# Tuning a nanobody against a putative pre-16S rRNA nuclease

Target, a putative pre-16S rRNA nuclease from Actinomycetota: MVRALGVDLGSRRIGIAVSSGSVASPADTIERSGDPALDHRRLFALVAEWEADLLVIGMPYSLDGSNGPAAELIATEVEVLRATTPVPIEIYDERLTTVTAHRLLRDGGVKGRSRRQVVDKVAAAVLLQAWLDSRTPDSPNE

Starting nanobody, numbered sequentially along the chain: DVQLQASGGGSVQAGGSLRLSCVASQNISTFIVLGWYRQVPGSQRERVALIANDSTSYAGSVEGRFTISRDNAKNSIYLQMNNLKPEDSAVYYCRAGSSEDYWGQGTQVTVSS

In silico complex, binder last:
């Protein structure tokens, strides 16, 4: 059974979700250390812990499909990850999910470190679940 | 029921090349992950190379020397192995994975010094 890790590359935290069959679940959060290489080693430790076969990384494209400043930073980080990753990386377009809405709710109402960690994990789970749903050939229509 | 048939192994001198092939009994485009693994007797099976869509990864010990590829029209997965070393000697298994995993029967690679 293929296992994927969903990754939400946030500016302060990296949100992590894990797949089990066709279901994504929130799993972990990595606090940004200021050193991306250390953050990536921590991410790759989770890949080993969960025995993941691939990473699914959300990309926050602008609505017109262009890269804004946030998407450019993430694209740069993804290129570093591609060079060092122990498993393949797939990019998932966040415009196809409600991840942006969850992030906005986080900024507008969620307080405290543990609540912010929950929101980050949920964002990762939303993108991973959307990716899992897109891989099922017999998925029902909306 | 998917069947995978691996071939292309053999004996080669160090520094040589081999190309492994794996033919699936059905369309490989339906799988999330395609890969090659290897195993020496008494050890765990290890990942050598994985492919998901257009993204690939390699074990550090083979990076720069091995290349995984696929041909969907031929339902085939390949492993090009260059600059082979004695430590590359193993049985090589192909994998096609989705909700279930399918494995080839293995093909022996032997690299002599």
């Amino acid at each position: 059974m293929v296992r994927a890790l969903g990754v939400d590359l946030g500016s302060r935290r990296i949100g992590i979700a894990v797949s089990s069959g066709s279901v994504a679940s929130p799993a972990d959060t990595i606090e940004r250390s200021g050193d991306p290489a250390l953050d990536h080693r921590r991410l790759f430790a989770l890949v080993a812990e969960w025995e993941a076969d691939l990473l699914v990384i959300g990309m926050p494209y602008s609505l017109d499909g262009s890269n804004g400043p946030a998407a450019e930073l993430i694209a740069t980080e993804v290129e570093v990850l591609r060079a060092t990753t122990p498993v393949p990386i797939e990019i998932y377009d966040e415009r196809l999910t409600t991840v942006t809405a969850h992030r906005l709710l986080r900024d507008g109402g969620v307080k405290g470190r543990s609540r912010r960690q929950v929101v980050d994990k949920v964002a990762a789970a939303v993108l991973l679940q959307a990716w899992l749903d897109s891989r099922t050939p017999d998925s029902p229509n909306e | 029921d998917v069947q995978l048939q691996a071939s292309g192994g053999g004996s080669v001198q160090a520094g040589g090349s081999l190309r492994l092939s794996c033919v699936a009994s059905q369309n490989i485009s339906t799988f999330i992950v395609l890969g090659w693994y290897r195993q020496v007797p008494g050890s765990q099976r290890e990942r050598v190379a994985l492919i998901a869509n257009d993204s690939t990864s390699y074990a550090g010990s083979v990076e720069g020397r091995f290349t995984i590829s696929r041909d969907n029209a031929k339902n085939s997965i390949y492993l090009q192995m260059n600059n082979l070393k004695p430590e590359d000697s193993a049985v090589y298994y192909c994998r096609a994975g989705s909700s279930e995993d399918y494995w080839g029967q293995g093909t022996q690679v032997t690299v002599s010094s």

All structures and binding outcomes here were computed rather than measured.

## Round 1: N53L+S55A+D101Y

The predicted effect of N53L+S55A+D101Y on affinity was strongly detrimental. In the parent, these residues hydrogen-bonded to target E90, the I89 backbone and the M1 backbone, respectively. The variant could not be placed reliably, so the loss of those polar contacts was only a plausible cause.

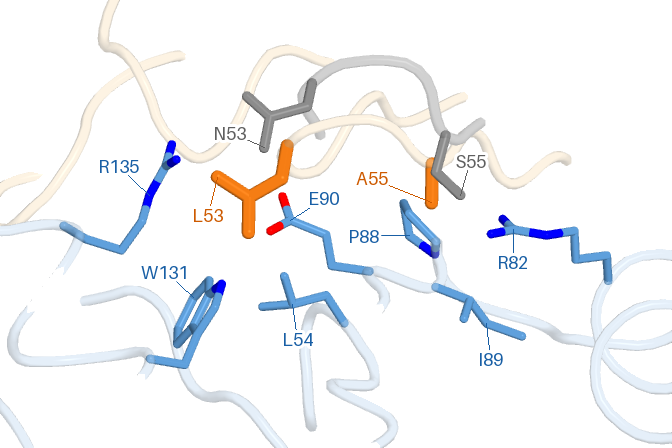
N53L and S55A overlaid on the parent's pose near target P88, I89 and E90, with old side chains gray, new ones orange and target residues blue. Each close-up shows one of several predicted models, with close polar atoms joined by dashes; a bond that most other predictions lack is treated as absent in the text.

## Round 2: G97A

When G97A was introduced, the modelled complex was much weaker. Binder G97 in CDR3 had only grazed target V2, and the variant had no dependable binding mode. The contacts did not explain why one methyl group cost so much.

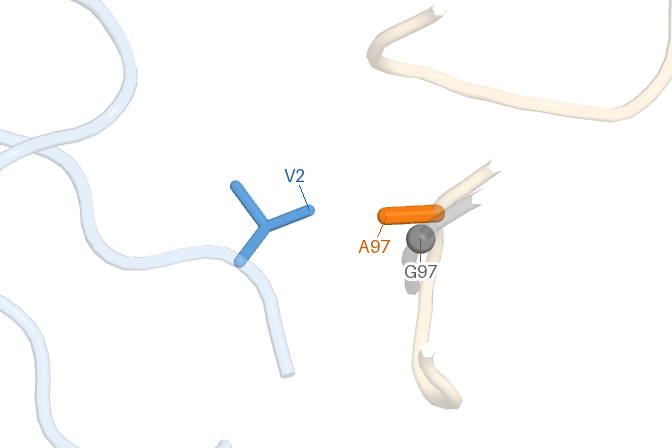
G97A beside target V2.

## Round 3: T30R+A52S+S98R

With T30R+A52S+S98R, the binder was predicted to bind more strongly, and it became the parent. In CDR2, S52 still rested against target P88, and its hydroxyl added a hydrogen bond to E90. In CDR1, R30 reached the backbone of target S139 and P140, whereas threonine had no lasting contact. Binder R98 kept the main-chain bond to target V2. Either new contact site could have helped.

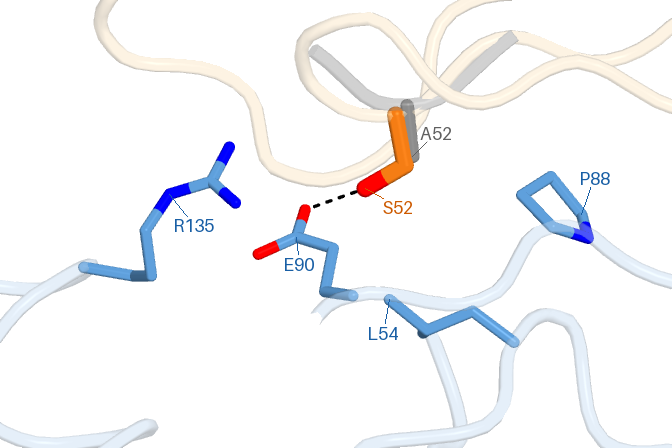
A52S near target P88 and E90.

## Round 4: D54E+S57G+S99N

The expected effect of D54E+S57G+S99N on affinity was beneficial, and all three were kept. The longer binder E54 reached the backbone of target I91, perhaps offsetting its approach to the similarly charged E90. Binder G57 gave up serine's packing and only skimmed the target's T85–P88 loop, while binder N99 stayed peripheral. The gain came even though binder R30 lost its hold on target P140.

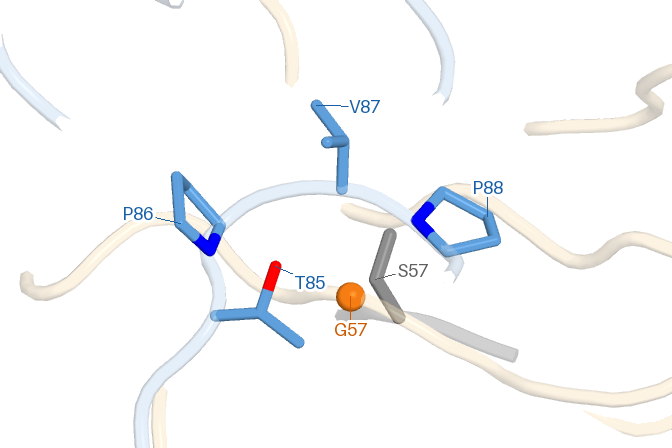
S57G along target T85, P86, V87 and P88.

## Round 5: N53R+E100S

Once N53R+E100S was introduced, the computed complex was tighter, making this the next parent. Binder positions 53 and 100 only brushed target E90 and M1, respectively, both before and after. A more positive charge may have suited the nearby acidic target residues, but no new contact accounted for the gain.

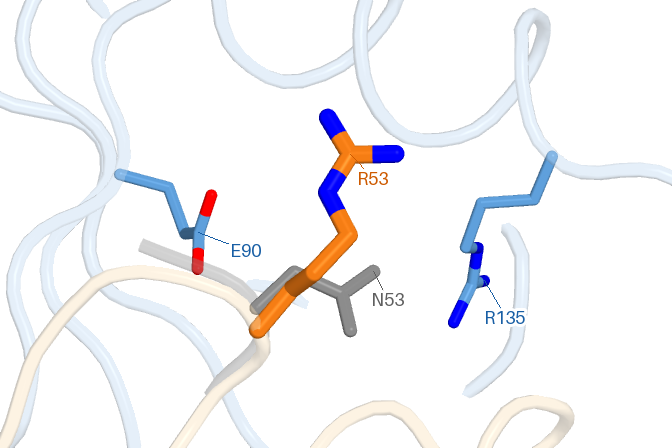
N53R near target E90 and R135.

## Round 6: S52D+N99S

The S52D+N99S variant was predicted to bind far more weakly than the parent. Binder D52 stayed against target P88 but pressed a carboxylate close to E90. Binder position 99 made only glancing contacts either way, so charge repulsion was the likelier cause, though it was not tested alone.

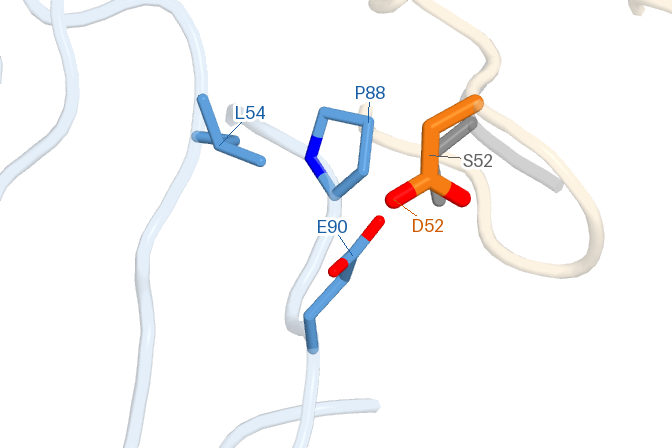
S52D near target L54, P88 and E90.

## Round 7: R53N+E54R+D101G

For R53N+E54R+D101G, the modelled effect on affinity was detrimental. Glycine at binder 101 gave up the hydrogen bond and packing with target M1, and the salt bridge from binder R95 to target D53 also disappeared. Binder N53 remained marginal, while R54 merely grazed target R82. The CDR3 losses may have outweighed any relief from removing an acid beside target E90.

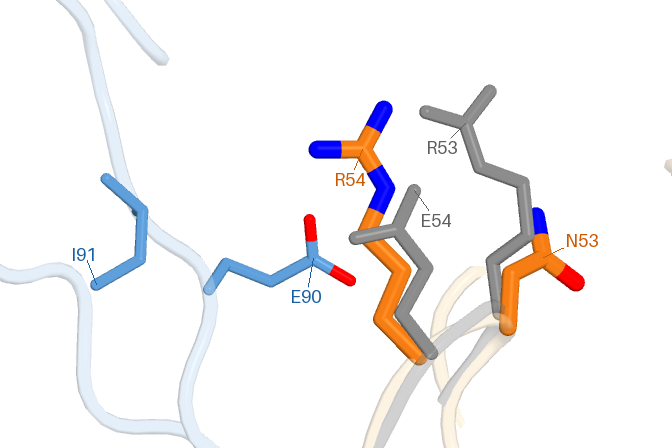
E54R and R53N near target E90 and I91.

## Round 8: I51F+S52K+Y58Q

When I51F+S52K+Y58Q went in, the predicted complex was much weaker. Binder K52 left target P88 and bonded to the T85 backbone. On the binder, F51 stayed marginal, Q58 lost tyrosine's light contacts, and S55 lost its bond to target I89. The larger residues at 51 and 52 may have unseated CDR2.

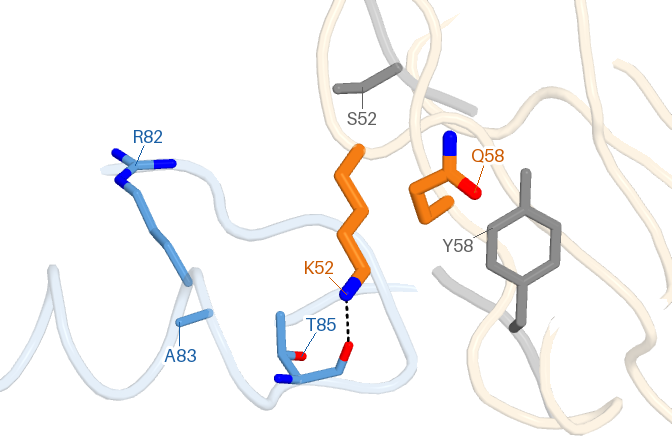
S52K and Y58Q near target R82, A83 and T85, with the parent overlaid on the new pose.

## Round 9: R98V+S100V

Carrying R98V+S100V, the binder was expected to bind more weakly than the parent. Binder V98 kept the main-chain bond to target V2, but traded arginine's contacts with target T136 and D138 for packing against P137. Binder V100 lost a faint touch on target M1. Valine's side chain cannot hydrogen-bond, which may have mattered beside this largely polar tail.

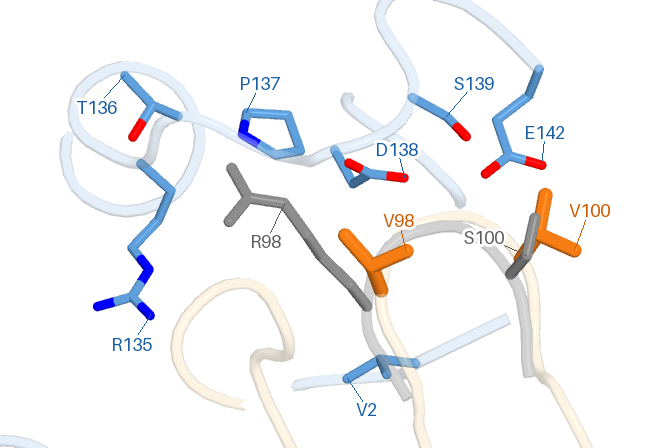
R98V and S100V with target V2, T136, P137 and D138.

## Round 10: R53Y

The computed effect of R53Y on affinity was severely detrimental. Binder R53 had hardly met target E90, whereas tyrosine lay against target E90 and R135 and hydrogen-bonded to the latter. These added contacts did not explain the drop, although losing a positive charge near E90 may have contributed.

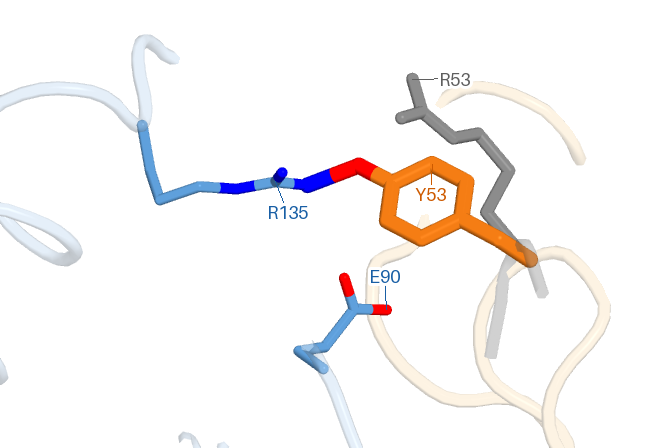
R53Y beside target E90 and R135.

## Round 11: R95P+R98T+Y102G

With R95P+R98T+Y102G introduced, the modelled complex was far weaker, and its geometry was uncertain. In the parent, R95 formed a salt bridge with target D53, R98 engaged target V2, T136 and D138, and binder Y102 made no consistent contact. Proline removed the bridging charge and could also have distorted the base of CDR3.

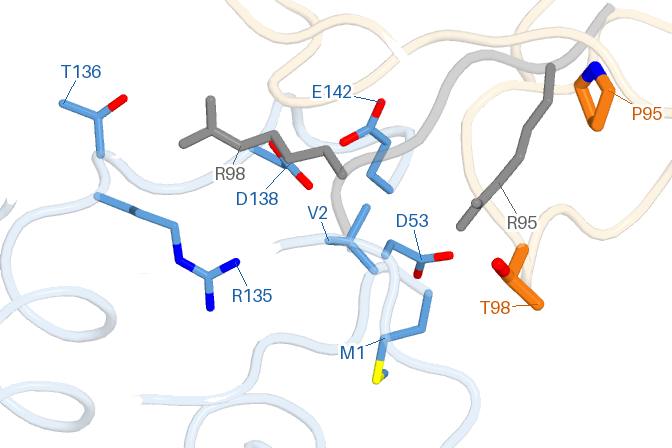
R98T and R95P overlaid on the parent's pose near target V2, D53 and T136.

## Round 12: G57L

The G57L binder was predicted to bind much more weakly than the parent. Glycine had sat lightly along the target's T85–P88 loop, and the leucine variant found no trustworthy placement. A bulky side chain probably lacked room there.

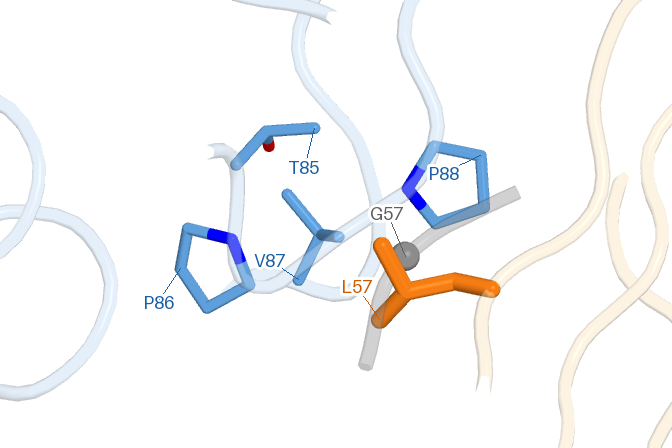
G57L beside target T85, P86, V87 and P88.

## Round 13: G97A

For G97A on this parent, essentially no effect on affinity was expected, and it was not kept. Alanine grazed target V2 as glycine had, and new contacts from binder V33 to target D53 and binder R95 to target M1 brought no clear benefit. The contrast with round 2 suggested that tolerance depended on the surrounding sequence.

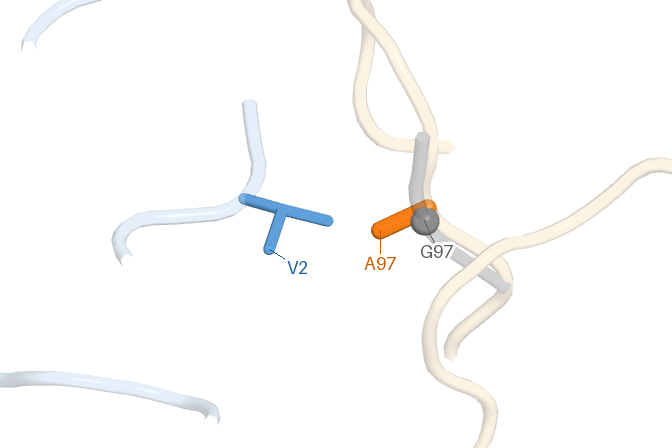
G97A next to target V2.

## Round 14: I32S+S52G+R98K

After I32S+S52G+R98K was introduced, the computed complex was much weaker. Binder I32 had packed against target V2, W131 and R135, but serine retained only W131. Binder G52 also lost most of its contact with target P88. A new salt bridge from binder K98 to target D138 apparently could not repay the lost packing.

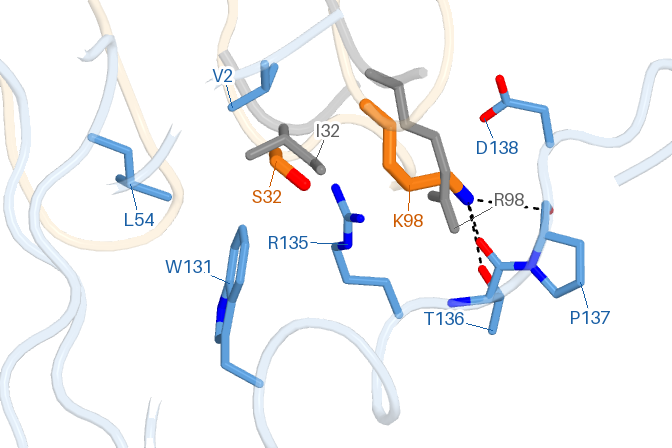
R98K and I32S with target V2, W131, R135 and D138.

## Round 15: S55G

With S55G, the binder was predicted to bind more strongly, and it replaced the parent. Serine's hydrogen bond to the target I89 backbone disappeared, but the backbones of binder R53 and E54 both gained bonds to target E90. Glycine's conformational freedom probably let the CDR2 turn settle against that strand.

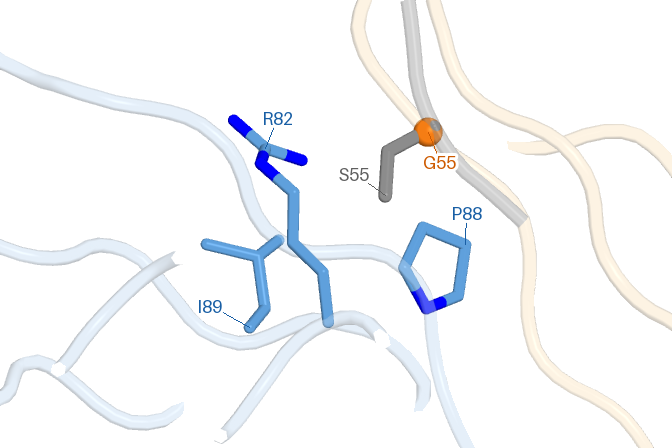
S55G near target R82, P88 and I89.

## Round 16: G55T+G57A

The predicted effect of G55T+G57A on affinity was strongly detrimental. Where the glycines had made only light contact, binder T55 bonded to the target I89 backbone and binder A57 leaned on target V87 and P88. However, binder S52 and E54 lost their hydrogen bonds to target E90, suggesting that the added bulk shifted CDR2.

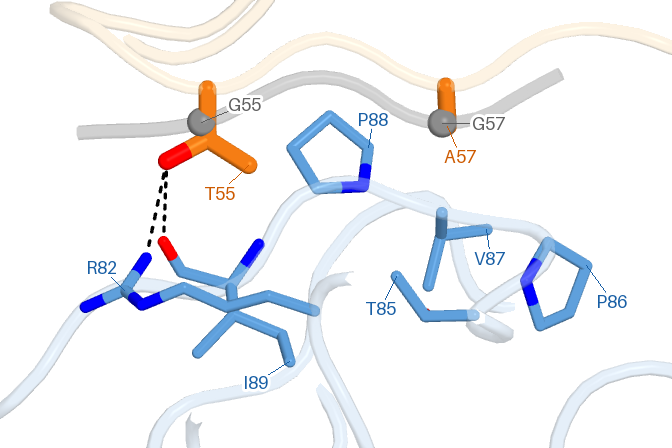
G57A and G55T near target V87, P88 and I89.

## The best design

The round 15 design was best overall, with far stronger predicted binding than the start. It carried T30R+A52S+N53R+D54E+S55G+S57G+S98R+S99N+E100S.

Final sequence: DVQLQASGGGSVQAGGSLRLSCVASQNISRFIVLGWYRQVPGSQRERVALISREGTGYAGSVEGRFTISRDNAKNSIYLQMNNLKPEDSAVYYCRAGRNSDYWGQGTQVTVSS

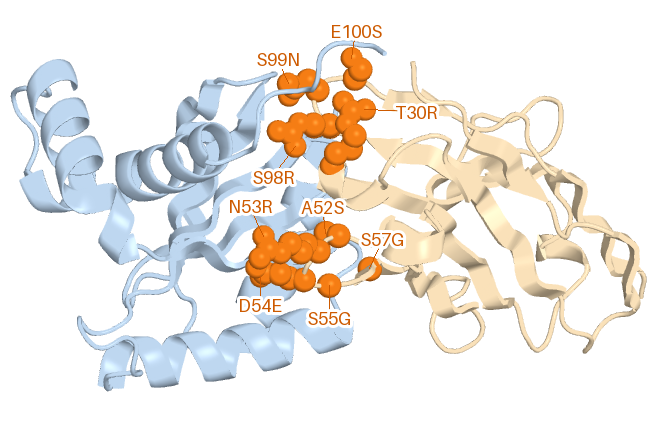
The final complex, with the target pale blue, the binder pale orange and side chains that differ from the start as orange spheres.

## What this target wants

The predictions favored a CDR2 lying close against target P86–I91. On the binder, that meant hydrophobic L50 against target P88, a small hydroxyl at 52 for target E90, arginine at 53, glutamate at 54 reaching the target I91 backbone, and glycines at 55 and 57. Of the retained substitutions, only S55G was shown to help by itself.

They also favored keeping the binder's hydrophobic I32 and V33 on the target's V2, L54 and W131 patch. In CDR3, positive R95 paired with target D53, D101 hydrogen-bonded to target M1, and the backbone of binder 98 held target V2.

Designs fared worse with a charge at binder 52, tyrosine at 53 or leucine at 57, or without I32, R95 or D101, although most of that evidence came from combined substitutions. Extra contacts alone were a poor guide to predicted affinity.